# Shaping a minibinder to the helical surface of a Pseudomonas DUF2790 protein

The binder covers a largely helical surface of a DUF2790 domain-containing protein from Pseudomonas, where leucine, methionine and tyrosine side chains lie among polar and acidic ones. It is a 90-residue minibinder that meets this surface with its second and third helices.

Target sequence: MRYALIAMAFALSGATQAANLKLNGEYGCEDQGTQQSRHVLMQNIVSDNPHYVAQRAEMRESLVNLSTYMCKPLTGEFKVMKRQGVYTQVKTGAGPMWVTE

Starting binder sequence: DKKKKEILKKIKKIMEKNEKKVIKKVKKEKDPEKAFELVEEFFFEMMLEIAKIVKEGKGLSDEEKREAFKELHNLLRETVQELVKIIENQ

Predicted complex (target, then binder):
Amino acid sequence: MRYALIAMAFALSGATQAANLKLNGEYGCEDQGTQQSRHVLMQNIVSDNPHYVAQRAEMRESLVNLSTYMCKPLTGEFKVMKRQGVYTQVKTGAGPMWVTE
Amino acid sequence: DKKKKEILKKIKKIMEKNEKKVIKKVKKEKDPEKAFELVEEFFFEMMLEIAKIVKEGKGLSDEEKREAFKELHNLLRETVQELVKIIENQ
Repeated sequence: MRYALIAMAFALSGATQAANLKLNGEYGCEDQGTQQSRHVLMQNIVSDNPHYVAQRAEMRESLVNLSTYMCKPLTGEFKVMKRQGVYTQVKTGAGPMWVTE
Repeated sequence: DKKKKEILKKIKKIMEKNEKKVIKKVKKEKDPEKAFELVEEFFFEMMLEIAKIVKEGKGLSDEEKREAFKELHNLLRETVQELVKIIENQ
């Protein structure tokens, strides 16, 4: 089974740890689901799978549109609220946001 | 607002049509890995359709575009979750 699609379909439980995370332009999204969709696109952009190689330019365009309309770039140091798999929720001035580490 | 609803309706119809097609393909596919590939292709193709809000919604405010994008993306995620459940029940 493909891991990225399964992760998108099922939320993973994570532990909360007190920490700060330094970010340098990573996109934070209010919904973890949005970050899951970004993760699927990012994984497929770097994939050698023949189904996706021909569509990389379109995948990058979709990733840019999703990130621009649903997310914000985060720069600075942010308090970690929780982690679930590859996703980390941080506290921002605009509220909690999910990033992919 | 009326233009936003028209764009949403158009894209939702495209998503419904393509969902019906992918359901048929998934139900015929005996290899679960290939079935998941079909769902992933559907997801990607629908993300491209949703992104057309940017081009077709030039008369919409940025907030209206963001709302429409969010609504369609949420619907797409729900649809993908249902498709994954179909594969898992086979």

All structures and outcomes here are computed, so even a believable effect on binding remains an unmeasured prediction.

At the start, binder helix 2 runs across the target from V40 and N44 to L66 and Y69. Helix 3 reaches the target's G33 to S37 and N65 to M70, and both helices touch its N-terminal segment. Every substitution is made in the binder. Each variant is compared with the working design, the best one so far, and is carried forward only if it scores above it.

## The contact face of helix 2

The first variant combines E40->T with A51->V and scores above the starting design. Binder position 40 trades a hydrogen bond to target N44 for packing against target Y52. At binder position 51, alanine only grazes target N65, whereas the larger valine rests against both E61 and N65. Closer packing is a plausible reason for the gain, though neither substitution can be credited alone. Both enter the working design.

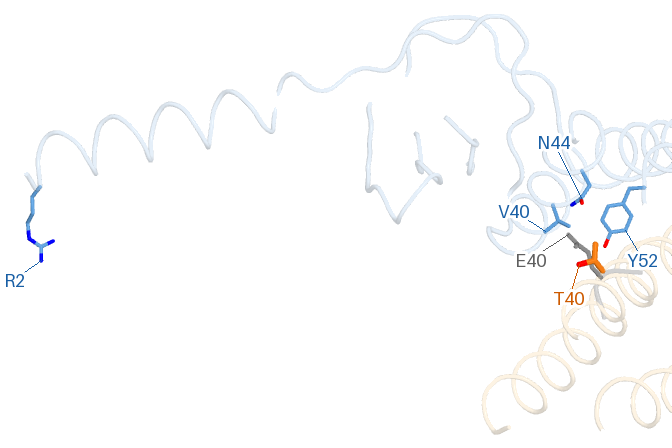
E40->T beside target V40, N44 and Y52, with the old side chain in gray, the new one in orange and target residues in blue. Only one of the repeated predictions is pictured each time, with dashes for its possible hydrogen bonds; the discussion ignores those that don't recur across predictions.

M47->Q is predicted to be very harmful. Binder M47 lies against target S62 and L66, and with glutamine in its place the complex can no longer be modelled with confidence. The two side chains are similar in length, which suggests that the problem is a polar amide where the target's leucine favors a nonpolar partner.

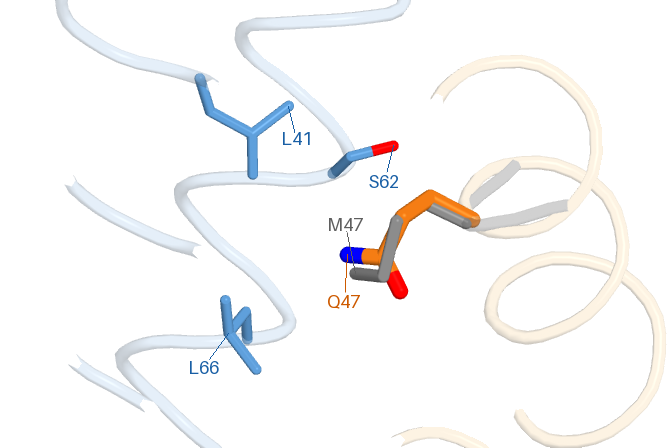
M47->Q near target L41, S62 and L66, with the variant laid onto the earlier design's pose.

## Polar side chains of helices 2 and 3

K65->D scores below the working design. Both residues pack against target Y69, and binder H73 even gains a contact with target M70, so the contacts do not explain the loss. Lysine's longer chain and positive charge may suit an aromatic neighbor better than a short acid does.

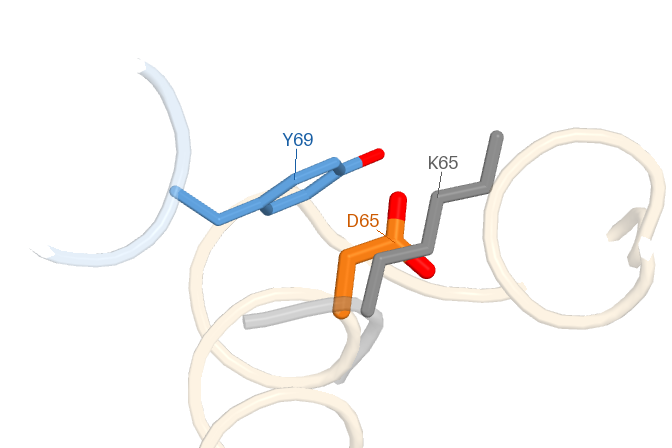
K65->D beside target Y69.

Together, E37->A and E41->Q are expected to hurt. Binder E37 only brushes target N49 and Y52, and alanine retains just the faint touch on Y52. Binder E41 forms a hydrogen bond with target H51, which glutamine gives up for a marginal contact with target Q55. That lost bond may matter, but the variant does not separate the two substitutions.

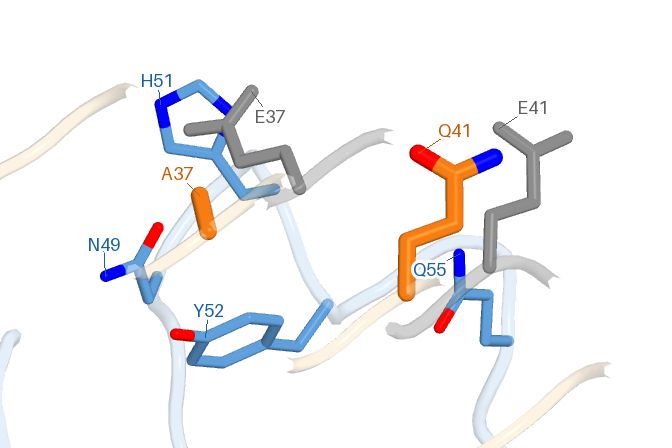
E41->Q and E37->A with target N49, H51, Y52 and Q55.

N74->Y is predicted to be harmless, with no advantage either. The binder's asparagine hardly reaches target D31, and the tyrosine finds no lasting partner. Elsewhere, binder E41 packs against target H51 and binder H73 against target M70, without changing the outcome. A large ring apparently adds little unless it has a surface to lie on, and N74 stays.

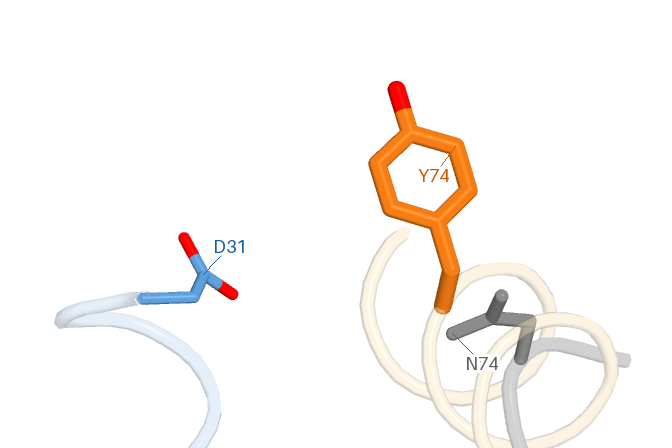
N74->Y near target D31.

## Facing target S37 to L41 and S62 to M70

F69->A scores far below the working design. The ring of binder F69 lies against target N65, L66, Y69 and M70, and the alanine variant has no reliable placement on the target. A methyl group cannot cover that largely hydrophobic patch, so the phenylalanine probably acts as an anchor.

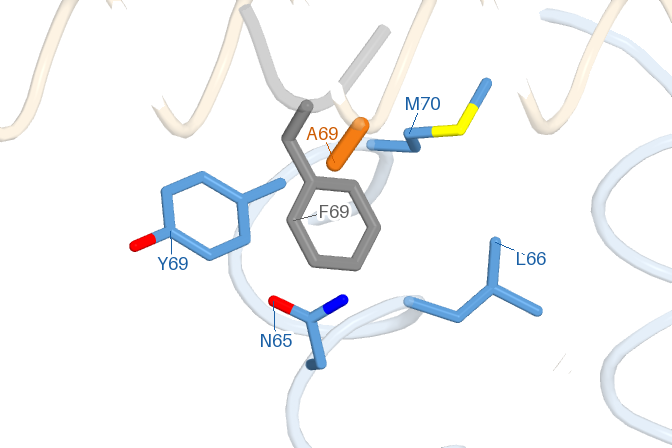
F69->A among target N65, L66, Y69 and M70.

The pair M47->Y and R66->V is expected to hurt severely. In the working design, binder M47 meets target S62 and L66, while binder R66 packs against target Y69 and donates hydrogen bonds to the backbone of T68 and Y69. The variant yields no dependable model of the complex. A rigid tyrosine may not fit where flexible methionine does, and valine's side chain cannot make arginine's hydrogen bonds. Either could be responsible.

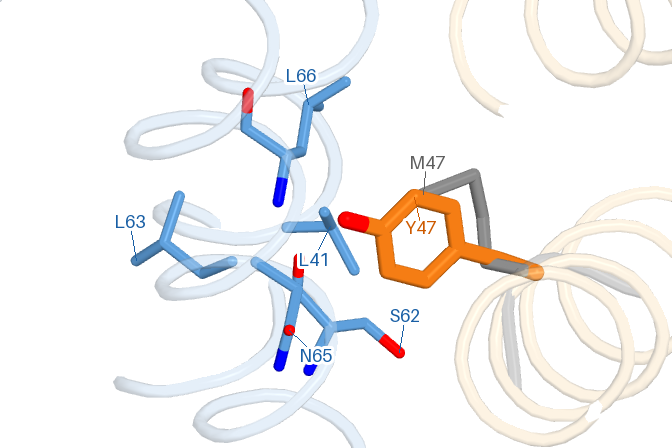
M47->Y near target L41, S62, L63, N65 and L66, with the variant laid onto the earlier design's pose.

Combining F43->A with R66->T is also predicted to be very harmful. Binder F43 covers target S37, V40 and L41, and once it and R66 are both shortened, the binder's position becomes uncertain. Alanine would leave nonpolar surface uncovered, and threonine is probably too short to reach the backbone that arginine binds. Since R66 is never changed alone, its individual importance remains open.

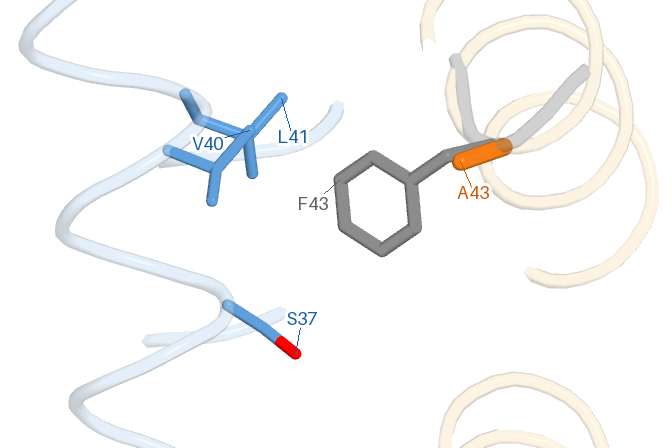
F43->A near target S37, V40 and L41, with the variant laid onto the earlier design's pose.

## Along helix 2 from position 41 to 51

F44->Q scores level with the working design. Binder F44 contacts target V40, L41, N44, Y52 and M59. Glutamine loses V40 and L41 but keeps the others and forms a hydrogen bond with N44, while binder V51 and H73 pick up target S62 and M70, respectively. The polar bond may offset the lost packing, and this mixed site evidently does not require a ring. F44 is retained.

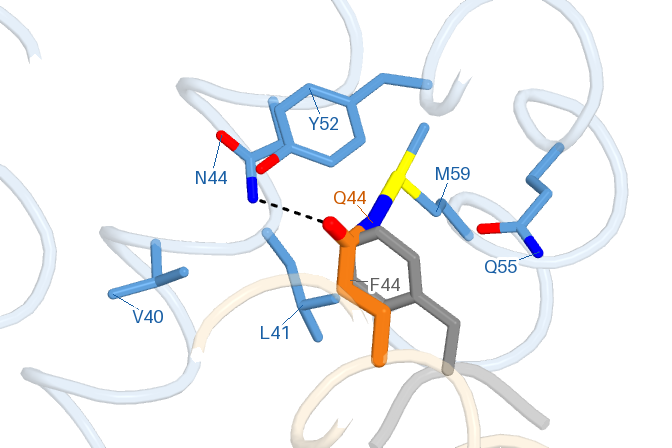
F44->Q among target V40, L41, N44, Y52, Q55 and M59.

L48->I is predicted to be helpful. The binder's leucine touches target E58, while isoleucine, which branches nearer the backbone, also reaches target Q55. Other contacts shift too: binder E41, V51 and H73 gain packing on target H51, S62 and M70, respectively, while binder T40 loses target Y52 and binder F43 loses target L41. The benefit may therefore come from a small resettling of the whole interface. I48 joins the working design.

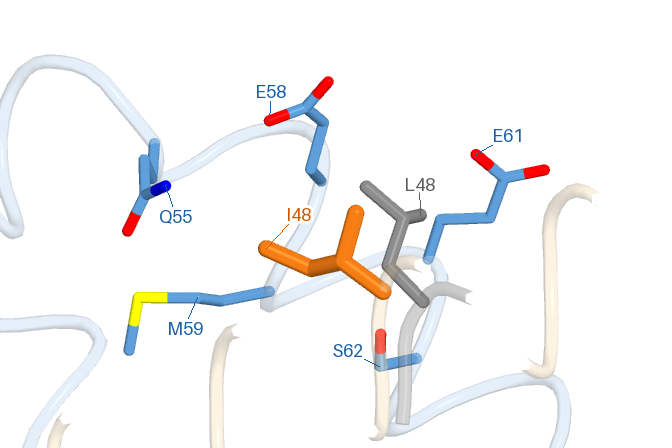
L48->I beside target Q55, E58, M59, E61 and S62.

V51->S is expected neither to help nor to hurt. Binder V51 packs against target E61, S62 and N65. Serine keeps the S62 contact and forms a hydrogen bond with N65, and the backbone of binder M47 gains one with target S62. This polar stretch seems to accept hydrogen bonding in exchange for packing. Valine stays.

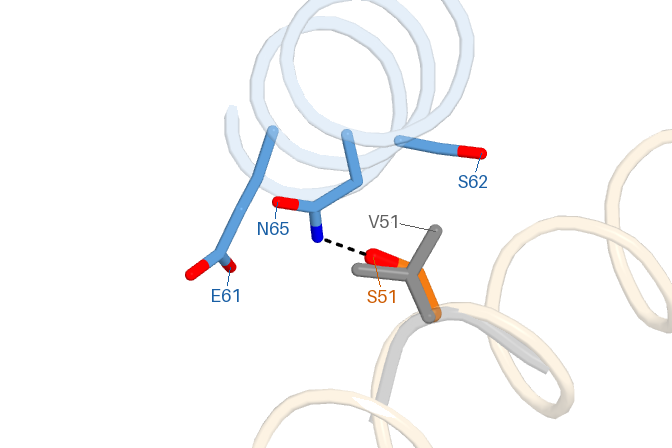
V51->S with target E61, S62 and N65, with the old binder laid onto the new pose.

A variant carrying E41->T and I48->L scores far below the working design. Binder position 41 loses its packing on target Y52, although threonine touches target H51 and forms a hydrogen bond with it. Leucine at binder position 48 again contacts target E58 without Q55. New contacts from binder E37 to target N49 and binder T40 to target Y52 do not compensate. Undoing the isoleucine probably accounts for part of the drop, but the contacts do not explain its size.

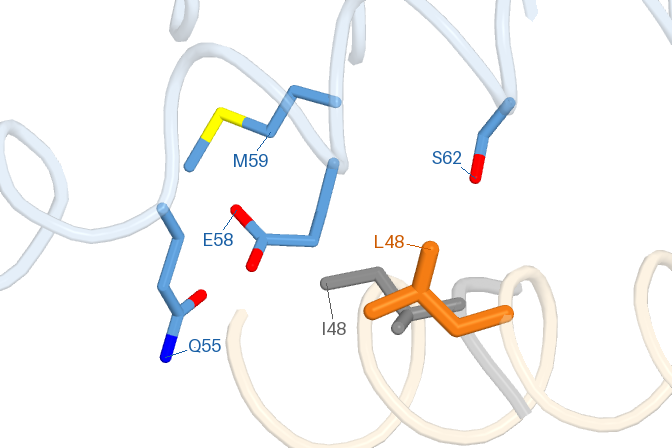
I48->L beside target Q55, E58, M59 and S62.

I48->A scores about the same as the working design. The binder gives up its packing on target Q55 and E58, and alanine only skims E58 and S62. This tempers the earlier result: if alanine matches isoleucine, contact with Q55 is unlikely to be the whole reason isoleucine outscores leucine. Leucine's shape may simply fit less comfortably here. I48 is kept.

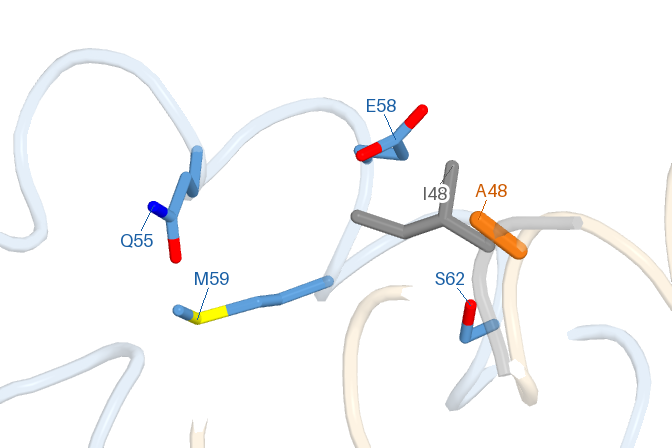
I48->A beside target Q55, E58, M59 and S62.

## Opposite target G33 and N44

R77->E is predicted to be harmful. Binder R77 packs against target G33 and Q36, and forms hydrogen bonds with Q36, S37 and the backbone of G33. Glutamate keeps only the packing on G33. It is shorter, and its carboxylate cannot donate a hydrogen bond to a backbone carbonyl, which likely explains the loss.

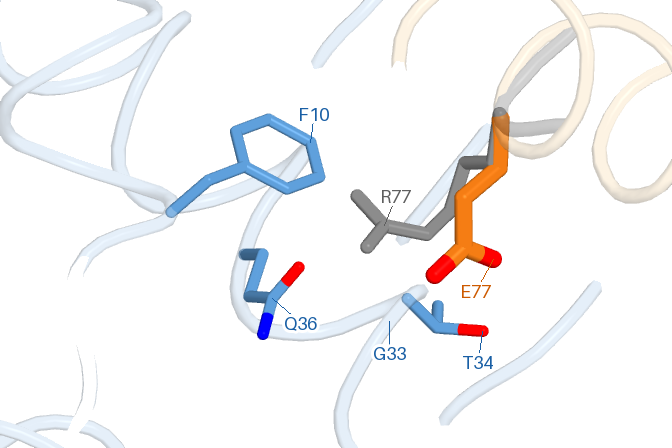
R77->E near target F10, G33, T34 and Q36, with the old binder laid onto the new pose.

F44->L scores above the working design. Leucine gives up target V40 but preserves the contacts with target L41, N44, Y52 and M59. No new contact accounts for the gain. A reasonable inference is that leucine fits more easily than the ring while offering more nonpolar surface than glutamine. L44 is carried forward.

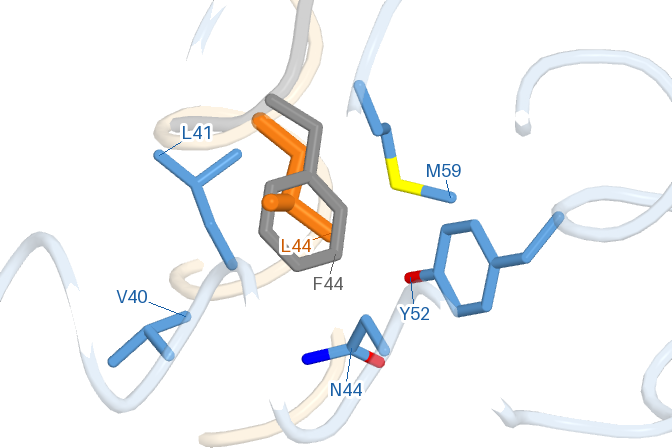
F44->L among target V40, L41, N44, Y52 and M59.

L44->K is expected to hurt badly. Lysine still packs against target N44, Y52 and M59 and adds a hydrogen bond to N44, but it loses target L41. Binder F43 picks up L41, while binder I48 loses target Q55 and binder K55 loses target E61. Glutamine makes much the same local contacts with no penalty, so the likely difference is the cost of burying a charge without an acidic partner.

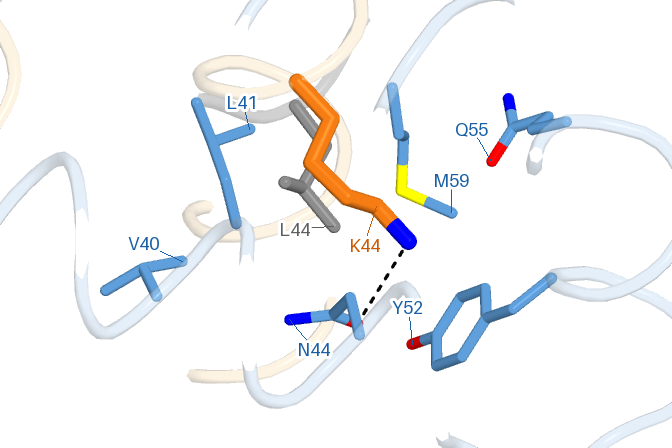
L44->K among target V40, L41, N44, Y52, Q55 and M59.

## Helices 2 and 3 and their connecting loop

P32->K and T79->A together are predicted to be harmless. These binder positions, in helices 2 and 3 respectively, hold no consistent contact with the target before or after. A salt bridge appears between binder K52 and target E58 but brings no net gain, and neither substitution is kept.

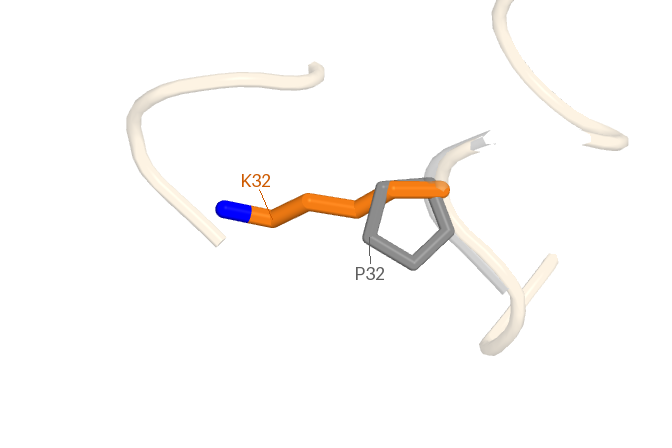
P32->K, with the old binder laid onto the new pose and no target residue close enough to draw.

With S61->N, the binder scores on a par with the working design. Neither serine nor asparagine at this loop position stays in touch with the target, so exchanging these small polar residues is understandably neutral. S61 remains.

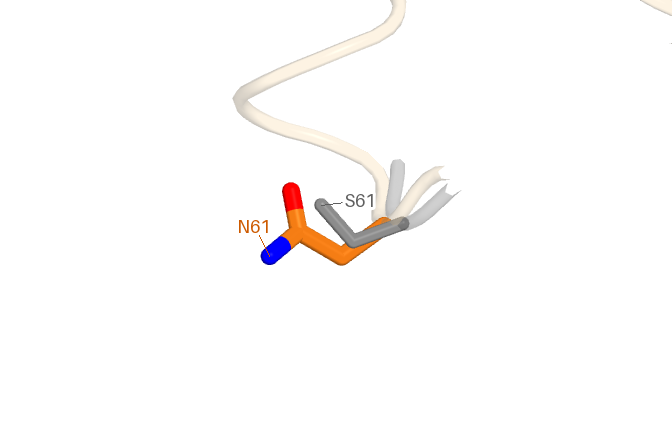
S61->N, with no target residue close enough to draw.

## What the target wants from a binder

The best design carries E40->T, A51->V, L48->I and F44->L. It scores far above the starting design, and its interface is predicted with confidence.

Final binder sequence: DKKKKEILKKIKKIMEKNEKKVIKKVKKEKDPEKAFELVTEFFLEMMIEIVKIVKEGKGLSDEEKREAFKELHNLLRETVQELVKIIENQ

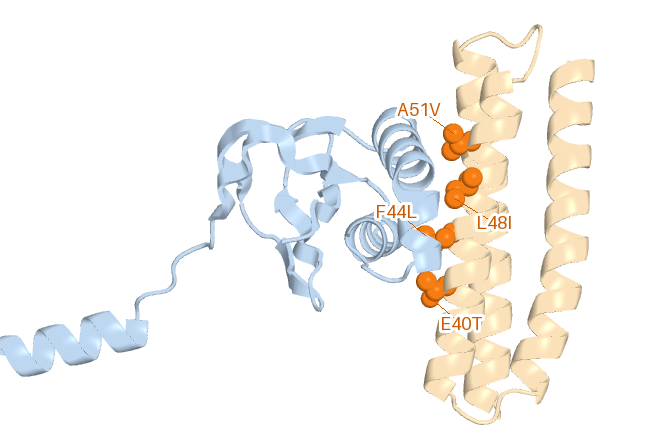
The final complex, with the target in pale blue, the binder in pale orange and the side chains that differ from the start as orange spheres.

The predictions favor a nonpolar center: binder M47 against target L66, and the ring of binder F69 across target N65, L66, Y69 and M70. Binder F43, over target S37 and V40, probably belongs with them, although it is only tested alongside another substitution. Binder position 44, facing target L41, N44, Y52 and M59, does best with leucine and tolerates phenylalanine or glutamine. Position 48 prefers isoleucine to leucine and accepts alanine, while position 51 takes valine or serine.

Around that center, the models favor long polar side chains: binder R77 bonding to target G33, Q36 and S37, and binder K65 in preference to aspartate. With less certainty, they support keeping binder R66 at the backbone of target T68 and Y69, and binder E41 at target H51. Binder H73 and K70 also pack against the target, and binder K55 forms a salt bridge with target E61, but these positions are untested.

The changes to avoid, as predicted, are glutamine at binder position 47, loss of the ring at 69, lysine at 44, and acids at 65 or 77. An added hydrogen bond or salt bridge does not by itself promise a better design, and the substitutions tried away from the contact surface make little computed difference.